# A helical minibinder against PhnH

A phenylalanine on a target helix stood out at this site, where both helices of the starting binder closed around its ring. The target was PhnH, a phosphonate C-P lyase system protein from Solibacillus, and the binder was a 63-residue miniprotein. Nothing was measured: the structures were predicted, and each outcome came from comparing modelled interfaces.

Target sequence: METVHFTQQTFRSLMECFSRPGDQQRLEQSQEITGLYSATVSACLTLLDGEVSFYVANECPVIQSEIRAWTGAKLASVDLADFIIISADCSEKQAQLALQHAKVGNLIDPQLSATILYEMTDHIGNIVHLQGPGIQHSKAVELNVPEQWLQLREMKNNEFPLGVDVLLINSNSEIITLPRTTKIQEVKQSWHT

Starting binder: MEQNDARRDLKEAFREKLKELLEFKLEYAYPDDEDVVYDDFSEVAKDLLDELEEEFEELEKEE

Predicted complex (target, then binder):
């Protein structure tokens, strides 16, 4: 199932996605972990090992133990974790608290920040306008992320170069990134009924 | 070299290349001319992926 070629292919997609925020990429599906999308597992299998730490926002013991078992990564508190997993089952409050307490790095080493893996659901949509490195002028995209969470992210990234980088993942193994340098200029709610 | 150690080296390389891309974006987060830096990010990502493939081939030779 997991091979060196699988992780190399997944990493190519992650790099391409981070180089062009707002552009959608697709990850290969991997082994299932109860409570996570397949693409979230693919990202964990590619990026996590015993040299890094993670936090699970809903604190689900099954998710915690399976990530540890598959990757060897260390479970840590939200303020120390290198990777933060906000699964689809998280409450909005759990998702907000995880973001609020995520580490943002420091001026000497801004990359000591958290990377957030956020699982989007199909029930909440907001059209946003993105600007920043890797985007020509402005790009309008639909993000299935609550407006309040997006506003908190903008505030979290307010003190450049400090902040967090976000990988958004849907249930169809599609990904979009919001590195800390990507600015959200407008938010307009959309309804999917 | 143990198989687990080779896999850790590869994942460390992945994280370092992603870190390098994101650090490059920090250098150009507030450019005077956004169009000038747009094309450069695609080339940086491609160059980092090419460097990674070379490191990956070296790890495979140790098997």
């Amino acid at each position: 199932m997991e091979t060196v070629h699988f992780t190399q292919q997944t990493f190519r997609s992650l790099m391409e996605c981070f180089s062009r925020p707002g552009d959608q990429q697709r990850l290969e599906q991997s082994q299932e972990i109860t409570g996570l999308y397949s693409a979230t597992v693919s990202a964990c299998l590619t990026l996590l090992d015993g040299e890094v730490s993670f936090y699970v926002a809903n604190e689900c013991p099954v998710i915690q133990s399976e990530i540890r078992a598959w990757t060897g990564a260390k479970l840590a508190s939200v303020d120390l974790a290198d990777f933060i997993i906000i699964s689809a089952d998280c409450s909005e409050k759990q998702a907000q608290l995880a973001l609020q307490h995520a580490k943002v790095g420091n001026l000497i080493d801004p990359q000591l920040s958290a990377t957030i893996l956020y699982e989007m659901t199909d029930h909440i949509g907001n059209i946003v306008h993105l600007q920043g490195p890797g985007i020509q002028h402005s790009k309008a995209v639909e993000l299935n992320v609550p407006e309040q969470w997006l506003q908190l992210r903008e505030m979290k990234n307010n003190e450049f170069p400090l902040g967090v980088d976000v990988l958004l993942i849907n249930s169809n193994s599609e990904i979009i990134t919001l590195p800390r340098t990507t600015k959200i200029q407008e938010v307009k709610q959309s309804w999917h009924t | 070299m143990e198989q687990n150690d080779a896999r850790r080296d590869l994942k460390e390389a992945f994280r370092e290349k992603l870190k390098e891309l994101l650090e490059f974006k920090l250098e150009y987060a507030y450019p005077d001319d956004e169009d000038v830096v747009y094309d450069d990010f695609s080339e940086v990502a491609k160059d980092l992926l090419d460097e990674l493939e070379e490191e990956f081939e070296e790890l495979e030779k140790e098997e």

That phenylalanine, Phe11, formed a hydrophobic strip on the target with Met15 and Phe18. Toward one end lay the target's Leu45 to Asp49 stretch, and toward the other its Arg20 and the loops bearing Pro133 and Phe160. Each step edited the incumbent, the best design up to that point.

## The hydrophobic strip and the Asp49 edge

With leucine 18 to tyrosine in place, the target was predicted to be engaged less well than by the incumbent, here the starting design. The binder's Leu18, on helix 1, had rested against the target's Phe11, Met15 and Phe18. The variant could not be placed reliably, but a larger ring with a hydroxyl probably suited this greasy patch poorly.

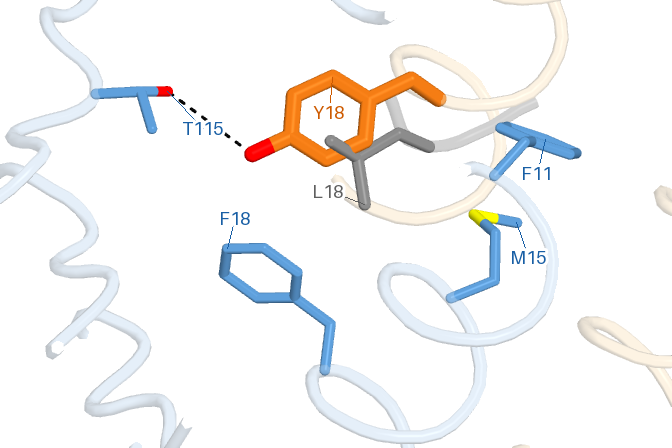
Leucine 18 to tyrosine near the target's Phe11, Met15 and Phe18, with the old side chain gray, the new one orange and target residues blue. These views use one predicted model apiece and draw its polar contacts as dashes; some don't hold up in repeat predictions, and the text doesn't count them.

Predicted engagement by the lysine 11 to phenylalanine variant waned sharply. The binder's Lys11, also on helix 1, had hydrogen-bonded to the target backbone at Leu45 and Leu48 and lain against Thr46 and Asp49. No dependable pose emerged, though a rigid ring may have been hard to accommodate so near the backbone.

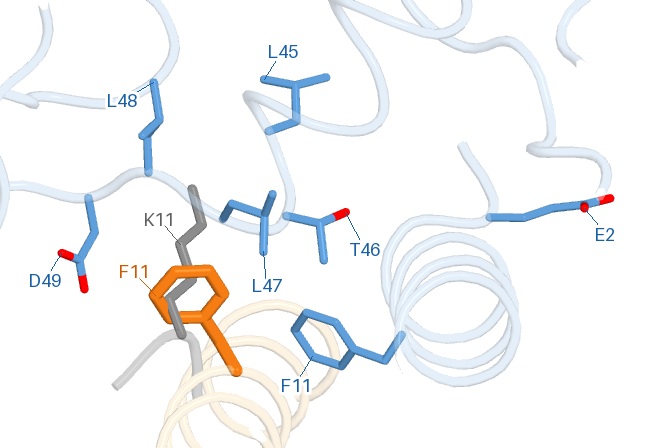
Lysine 11 to phenylalanine beside the target's Leu45 to Asp49 stretch.

The predicted effect of leucine 18 to lysine was much weaker binding. The pose was again uncertain, but a charge against the target's hydrophobic strip would be costly to strip of water. Both replacements suggested that this binder position needed a nonpolar side chain of moderate size.

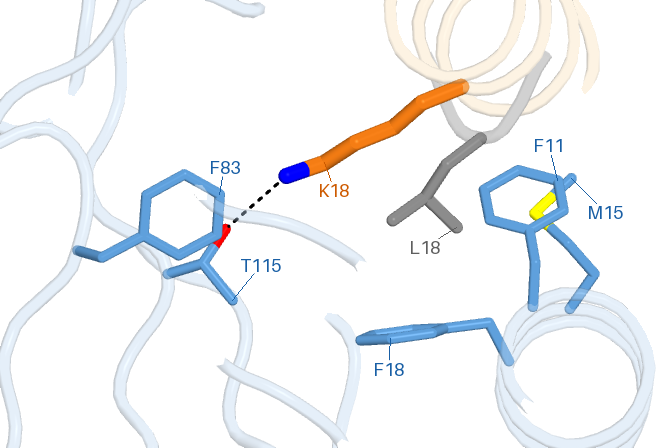
Leucine 18 to lysine near the target's Phe11, Met15 and Phe18.

The expected effect on affinity of arginine 15 to alanine with leucine 49 to phenylalanine was severely detrimental. The binder's Arg15, on helix 1, had formed a salt bridge with the target's Asp49, hydrogen-bonded to the Leu47 backbone and touched Val52 and Phe83. On helix 2, the binder's Leu49 had met the target's Phe11, Arg12 and Met15. Lost polar bonds or added bulk could have been responsible, and no trustworthy pose distinguished them.

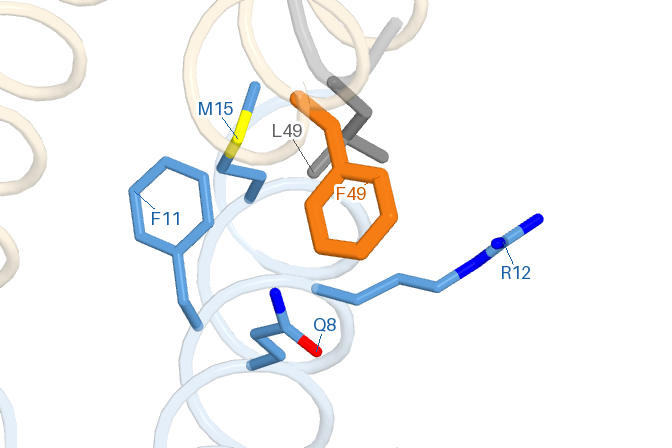
Leucine 49 to phenylalanine near the target's Phe11, Arg12 and Met15.

With arginine 15 to tryptophan and alanine 45 to arginine, binding was predicted to be far poorer. The binder's Ala45, on helix 2, had only grazed the target's Met15 and Ser19, and the variant's placement was unresolved. Both designs lacking the binder's Arg15 fell steeply, hinting that its salt bridge mattered, although each carried another edit. The starting design remained the incumbent.

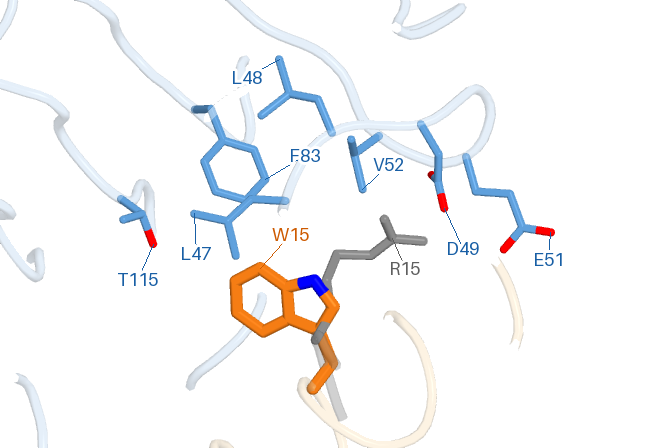
Arginine 15 to tryptophan near the target's Leu47, Asp49, Val52 and Phe83.

## The Pro133 loop and the periphery

With phenylalanine 41 to valine in place, the target was predicted to be engaged better than by the incumbent. On binder helix 2, the phenylalanine had covered the target's Pro133 and Gly134. Valine kept those contacts and added Ser19, perhaps because a compact side chain let the helix settle closer. Although the binder's Phe56 lost contact with the target's Val4, this design became the incumbent.

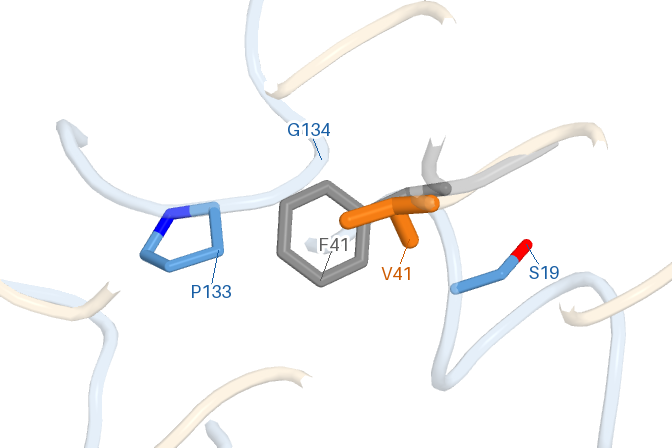
Phenylalanine 41 to valine beside the target's Ser19, Pro133 and Gly134.

Modelled engagement by the glutamine 3 to glutamate variant persisted essentially unchanged. Neither side chain, near the start of binder helix 1, touched the target consistently, so the new charge had no evident partner. The edit was not kept.

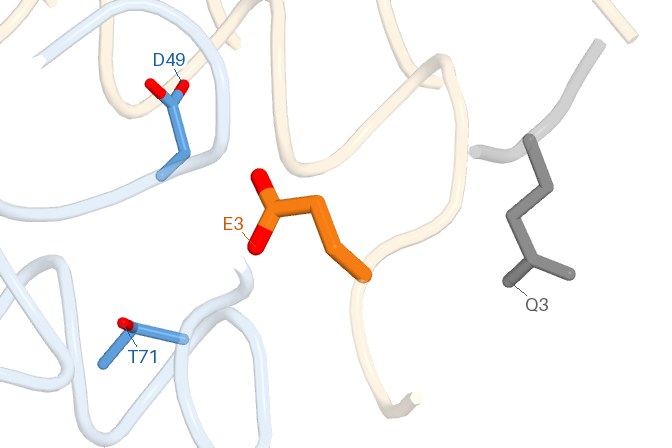
Glutamine 3 to glutamate with the target's Asp49 and Thr71, the old binder laid onto the new pose.

Alanine 29 to lysine was predicted to make binding neither stronger nor weaker. Both residues leaned on the target's Phe160 from the binder's connecting loop, and lysine found no charged partner. Alanine stayed.

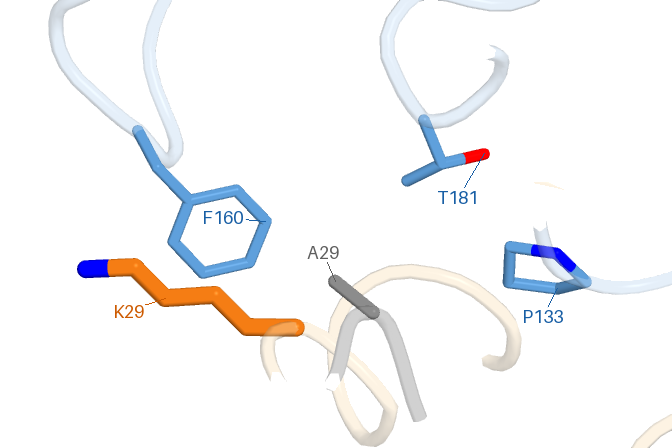
Alanine 29 to lysine near the target's Pro133, Phe160 and Thr181.

No real effect on affinity was expected from tyrosine 38 to leucine with serine 42 to aspartate, both on binder helix 2. The tyrosine had touched the target's Gly134, and leucine reached Gln136 as well. Aspartate turned a glancing contact with the target's Arg20 into a salt bridge. Exposed ion pairs often barely repay the water they displace, which may explain the tie. The incumbent stood.

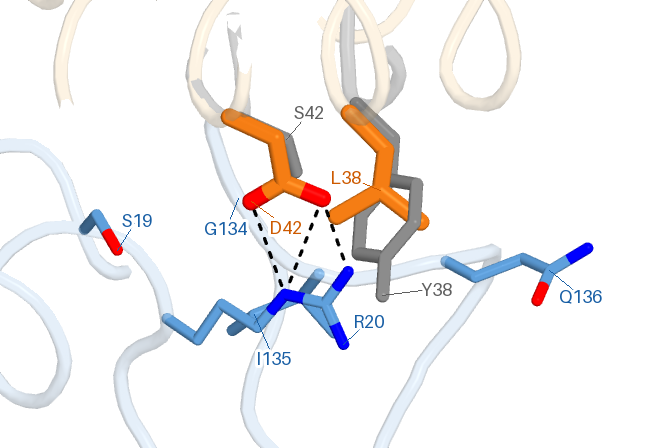
Tyrosine 38 to leucine and serine 42 to aspartate near the target's Arg20, Gly134 and Gln136.

With lysine 25 to methionine and leucine 49 to valine, binding was expected to be better. The binder's Lys25, on helix 1, had hydrogen-bonded to the target backbone at Phe18, Ser19 and Pro133. Methionine traded those bonds for nonpolar contact with Phe18, Pro21 and Pro133, plausibly a better match for these rings. The binder's Val49 kept the leucine's partners, while its Leu26 gained the target's Thr181 and its Leu18 lost Phe11. Neither edit could be credited alone, and both entered the incumbent.

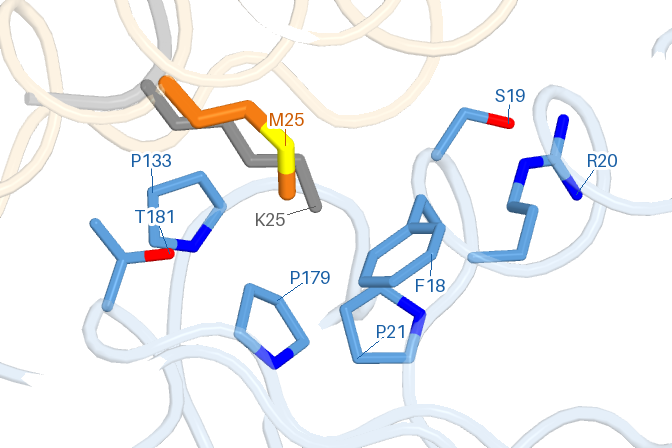
Lysine 25 to methionine among the target's Phe18, Pro21 and Pro133.

With lysine 17 to tryptophan and tyrosine 38 to phenylalanine in place, the target was predicted to be engaged far less well. The binder's Lys17, on helix 1, had lain against the target's Phe11, whereas tryptophan only brushed Phe11 and Met15. The binder's Phe38 retained the tyrosine's contacts in this incumbent, with the target's Arg20 and Gly134 to Gln136. These modest changes did not explain so large a drop, and both edits were discarded.

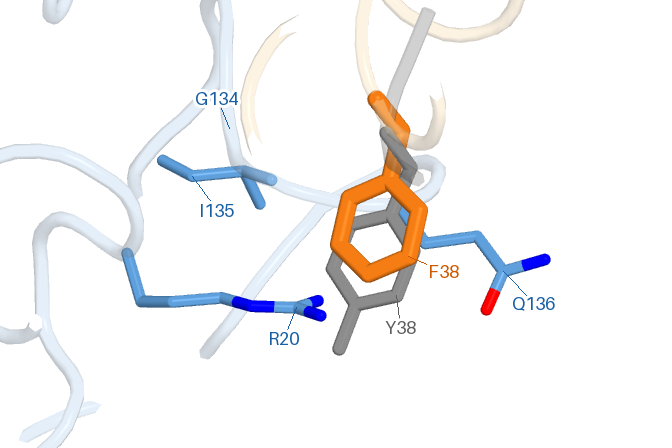
Tyrosine 38 to phenylalanine near the target's Arg20, Gly134, Ile135 and Gln136.

## The polar rims

Predicted engagement by the variant pairing lysine 11 to leucine with tyrosine 30 to leucine held about level. The binder's Leu11 still met the target's Thr46 and Asp49, but lacked the lysine's backbone hydrogen bonds and a salt bridge it had made to Glu2 in the incumbent. In the binder's loop, Leu30 gave up the tyrosine's contact with the target's Phe160. The binder's Arg7 now bonded to the target's Leu45 backbone, possibly compensating. Neither edit was retained.

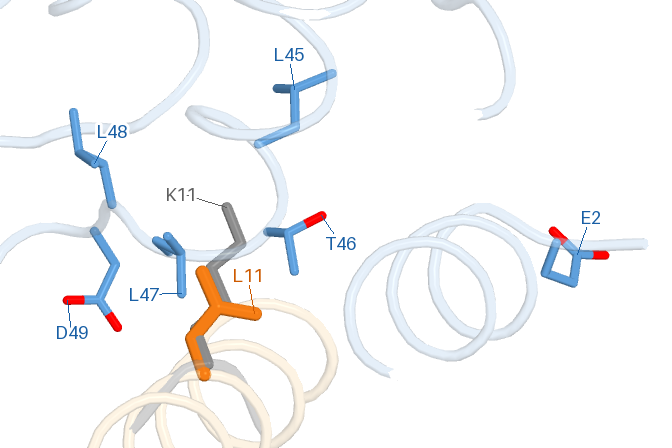
Lysine 11 to leucine near the target's Glu2, Thr46 and Asp49.

The computed effect of lysine 11 to glutamine with leucine 22 to glycine was little change in binding. Glutamine hydrogen-bonded to the target backbone at Leu45 and Thr46, and the binder's Arg7 stepped in at Glu2 and Leu45. On binder helix 1, glycine nearly lost the leucine's contact with the target's Gln111. The incumbent was unchanged, and binder position 11 appeared to need no charge, having accepted leucine and glutamine though not, earlier, phenylalanine.

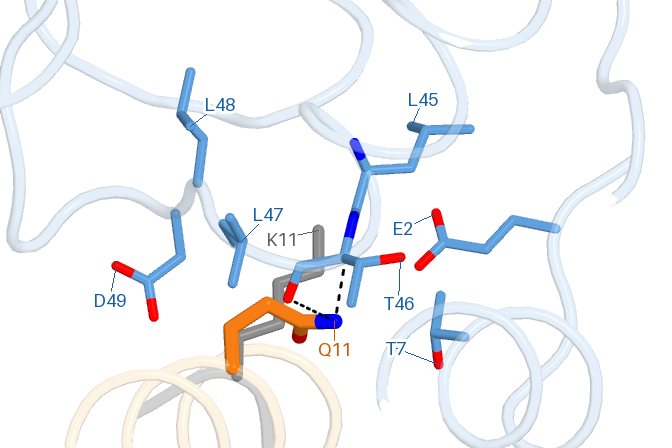
Lysine 11 to glutamine beside the target's Glu2 and its Leu45 to Asp49 stretch.

For tyrosine 28 to phenylalanine with glutamate 63 to valine, the expected effect on affinity was negligible. At the end of binder helix 1, contact with the target's Pro133 became faint, and the binder's terminal residue let go of the target's Val4. Both contacts seemed dispensable, and the incumbent stayed.

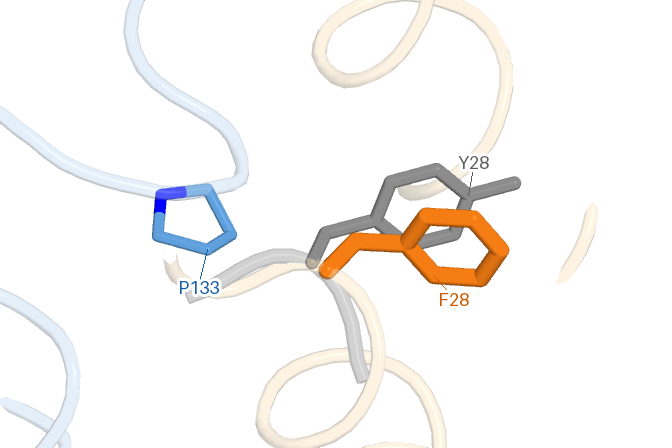
Tyrosine 28 to phenylalanine beside the target's Pro133.

With phenylalanine 14 to arginine and tyrosine 30 to glutamate, binding was predicted to be better. On binder helix 1, the phenylalanine had sat against the target's Thr7, Gln8, Phe11 and Thr46. Arginine still lay along Thr7, Phe11 and Thr46, and added hydrogen bonds to Thr7, Gln8 and the Thr46 backbone. The binder's Glu30 exchanged the target's Phe160 for a salt bridge with Lys183, while its Lys17 left Phe11. Either new polar pairing may have helped, and both edits were kept.

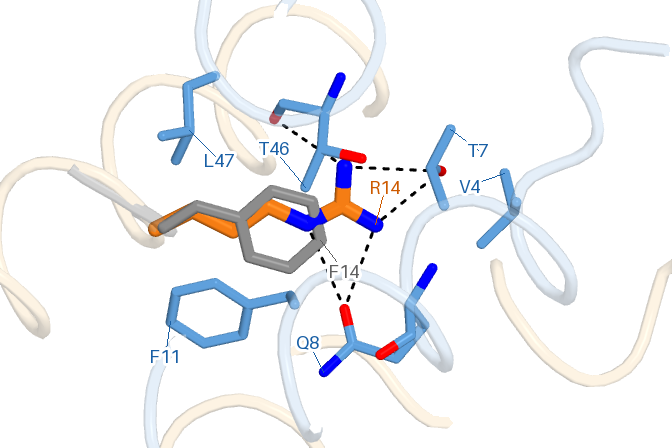
Phenylalanine 14 to arginine among the target's Thr7, Gln8, Phe11 and Thr46.

## The whole interface

That design was the best overall, predicted to bind far better than the start and with a confidently modelled interface. It carried the new binder residues Arg14, Met25, Glu30, Val41 and Val49.

Final binder: MEQNDARRDLKEARREKLKELLEFMLEYAEPDDEDVVYDDVSEVAKDLVDELEEEFEELEKEE

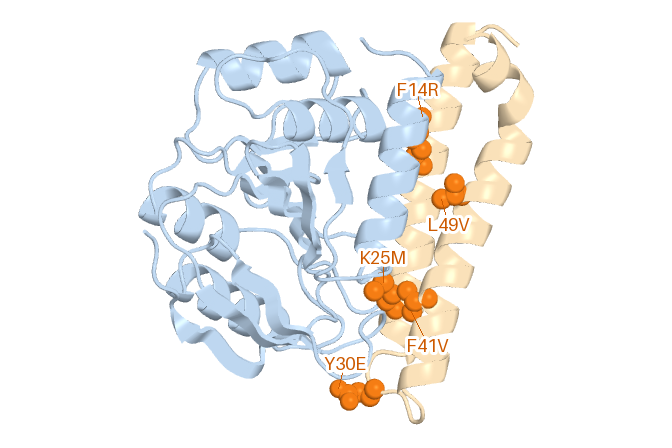
The final complex, with the target pale blue, the binder pale orange and the side chains that differ from the start as orange spheres.

The predictions favored modest nonpolar side chains along the target's hydrophobic strip and Pro133 loop: leucine at binder position 18, valine at 41 and, as a pair, methionine at 25 with valine at 49. Around that core they favored matched polar groups, with the binder's Arg15 facing the target's Asp49, and its Arg14 and Glu30, tested only together, reaching the target's Thr7, Gln8 and Lys183. Binder positions 3, 28, 29 and 63 tolerated the edits tried.

The clearest things to avoid were tyrosine or lysine at binder position 18 and phenylalanine at 11. Paired edits also argued, less directly, against replacing the binder's Arg15 or combining tryptophan at 17 with phenylalanine at 38. Every design that introduced an aromatic ring in place of a nonaromatic side chain was predicted to bind worse.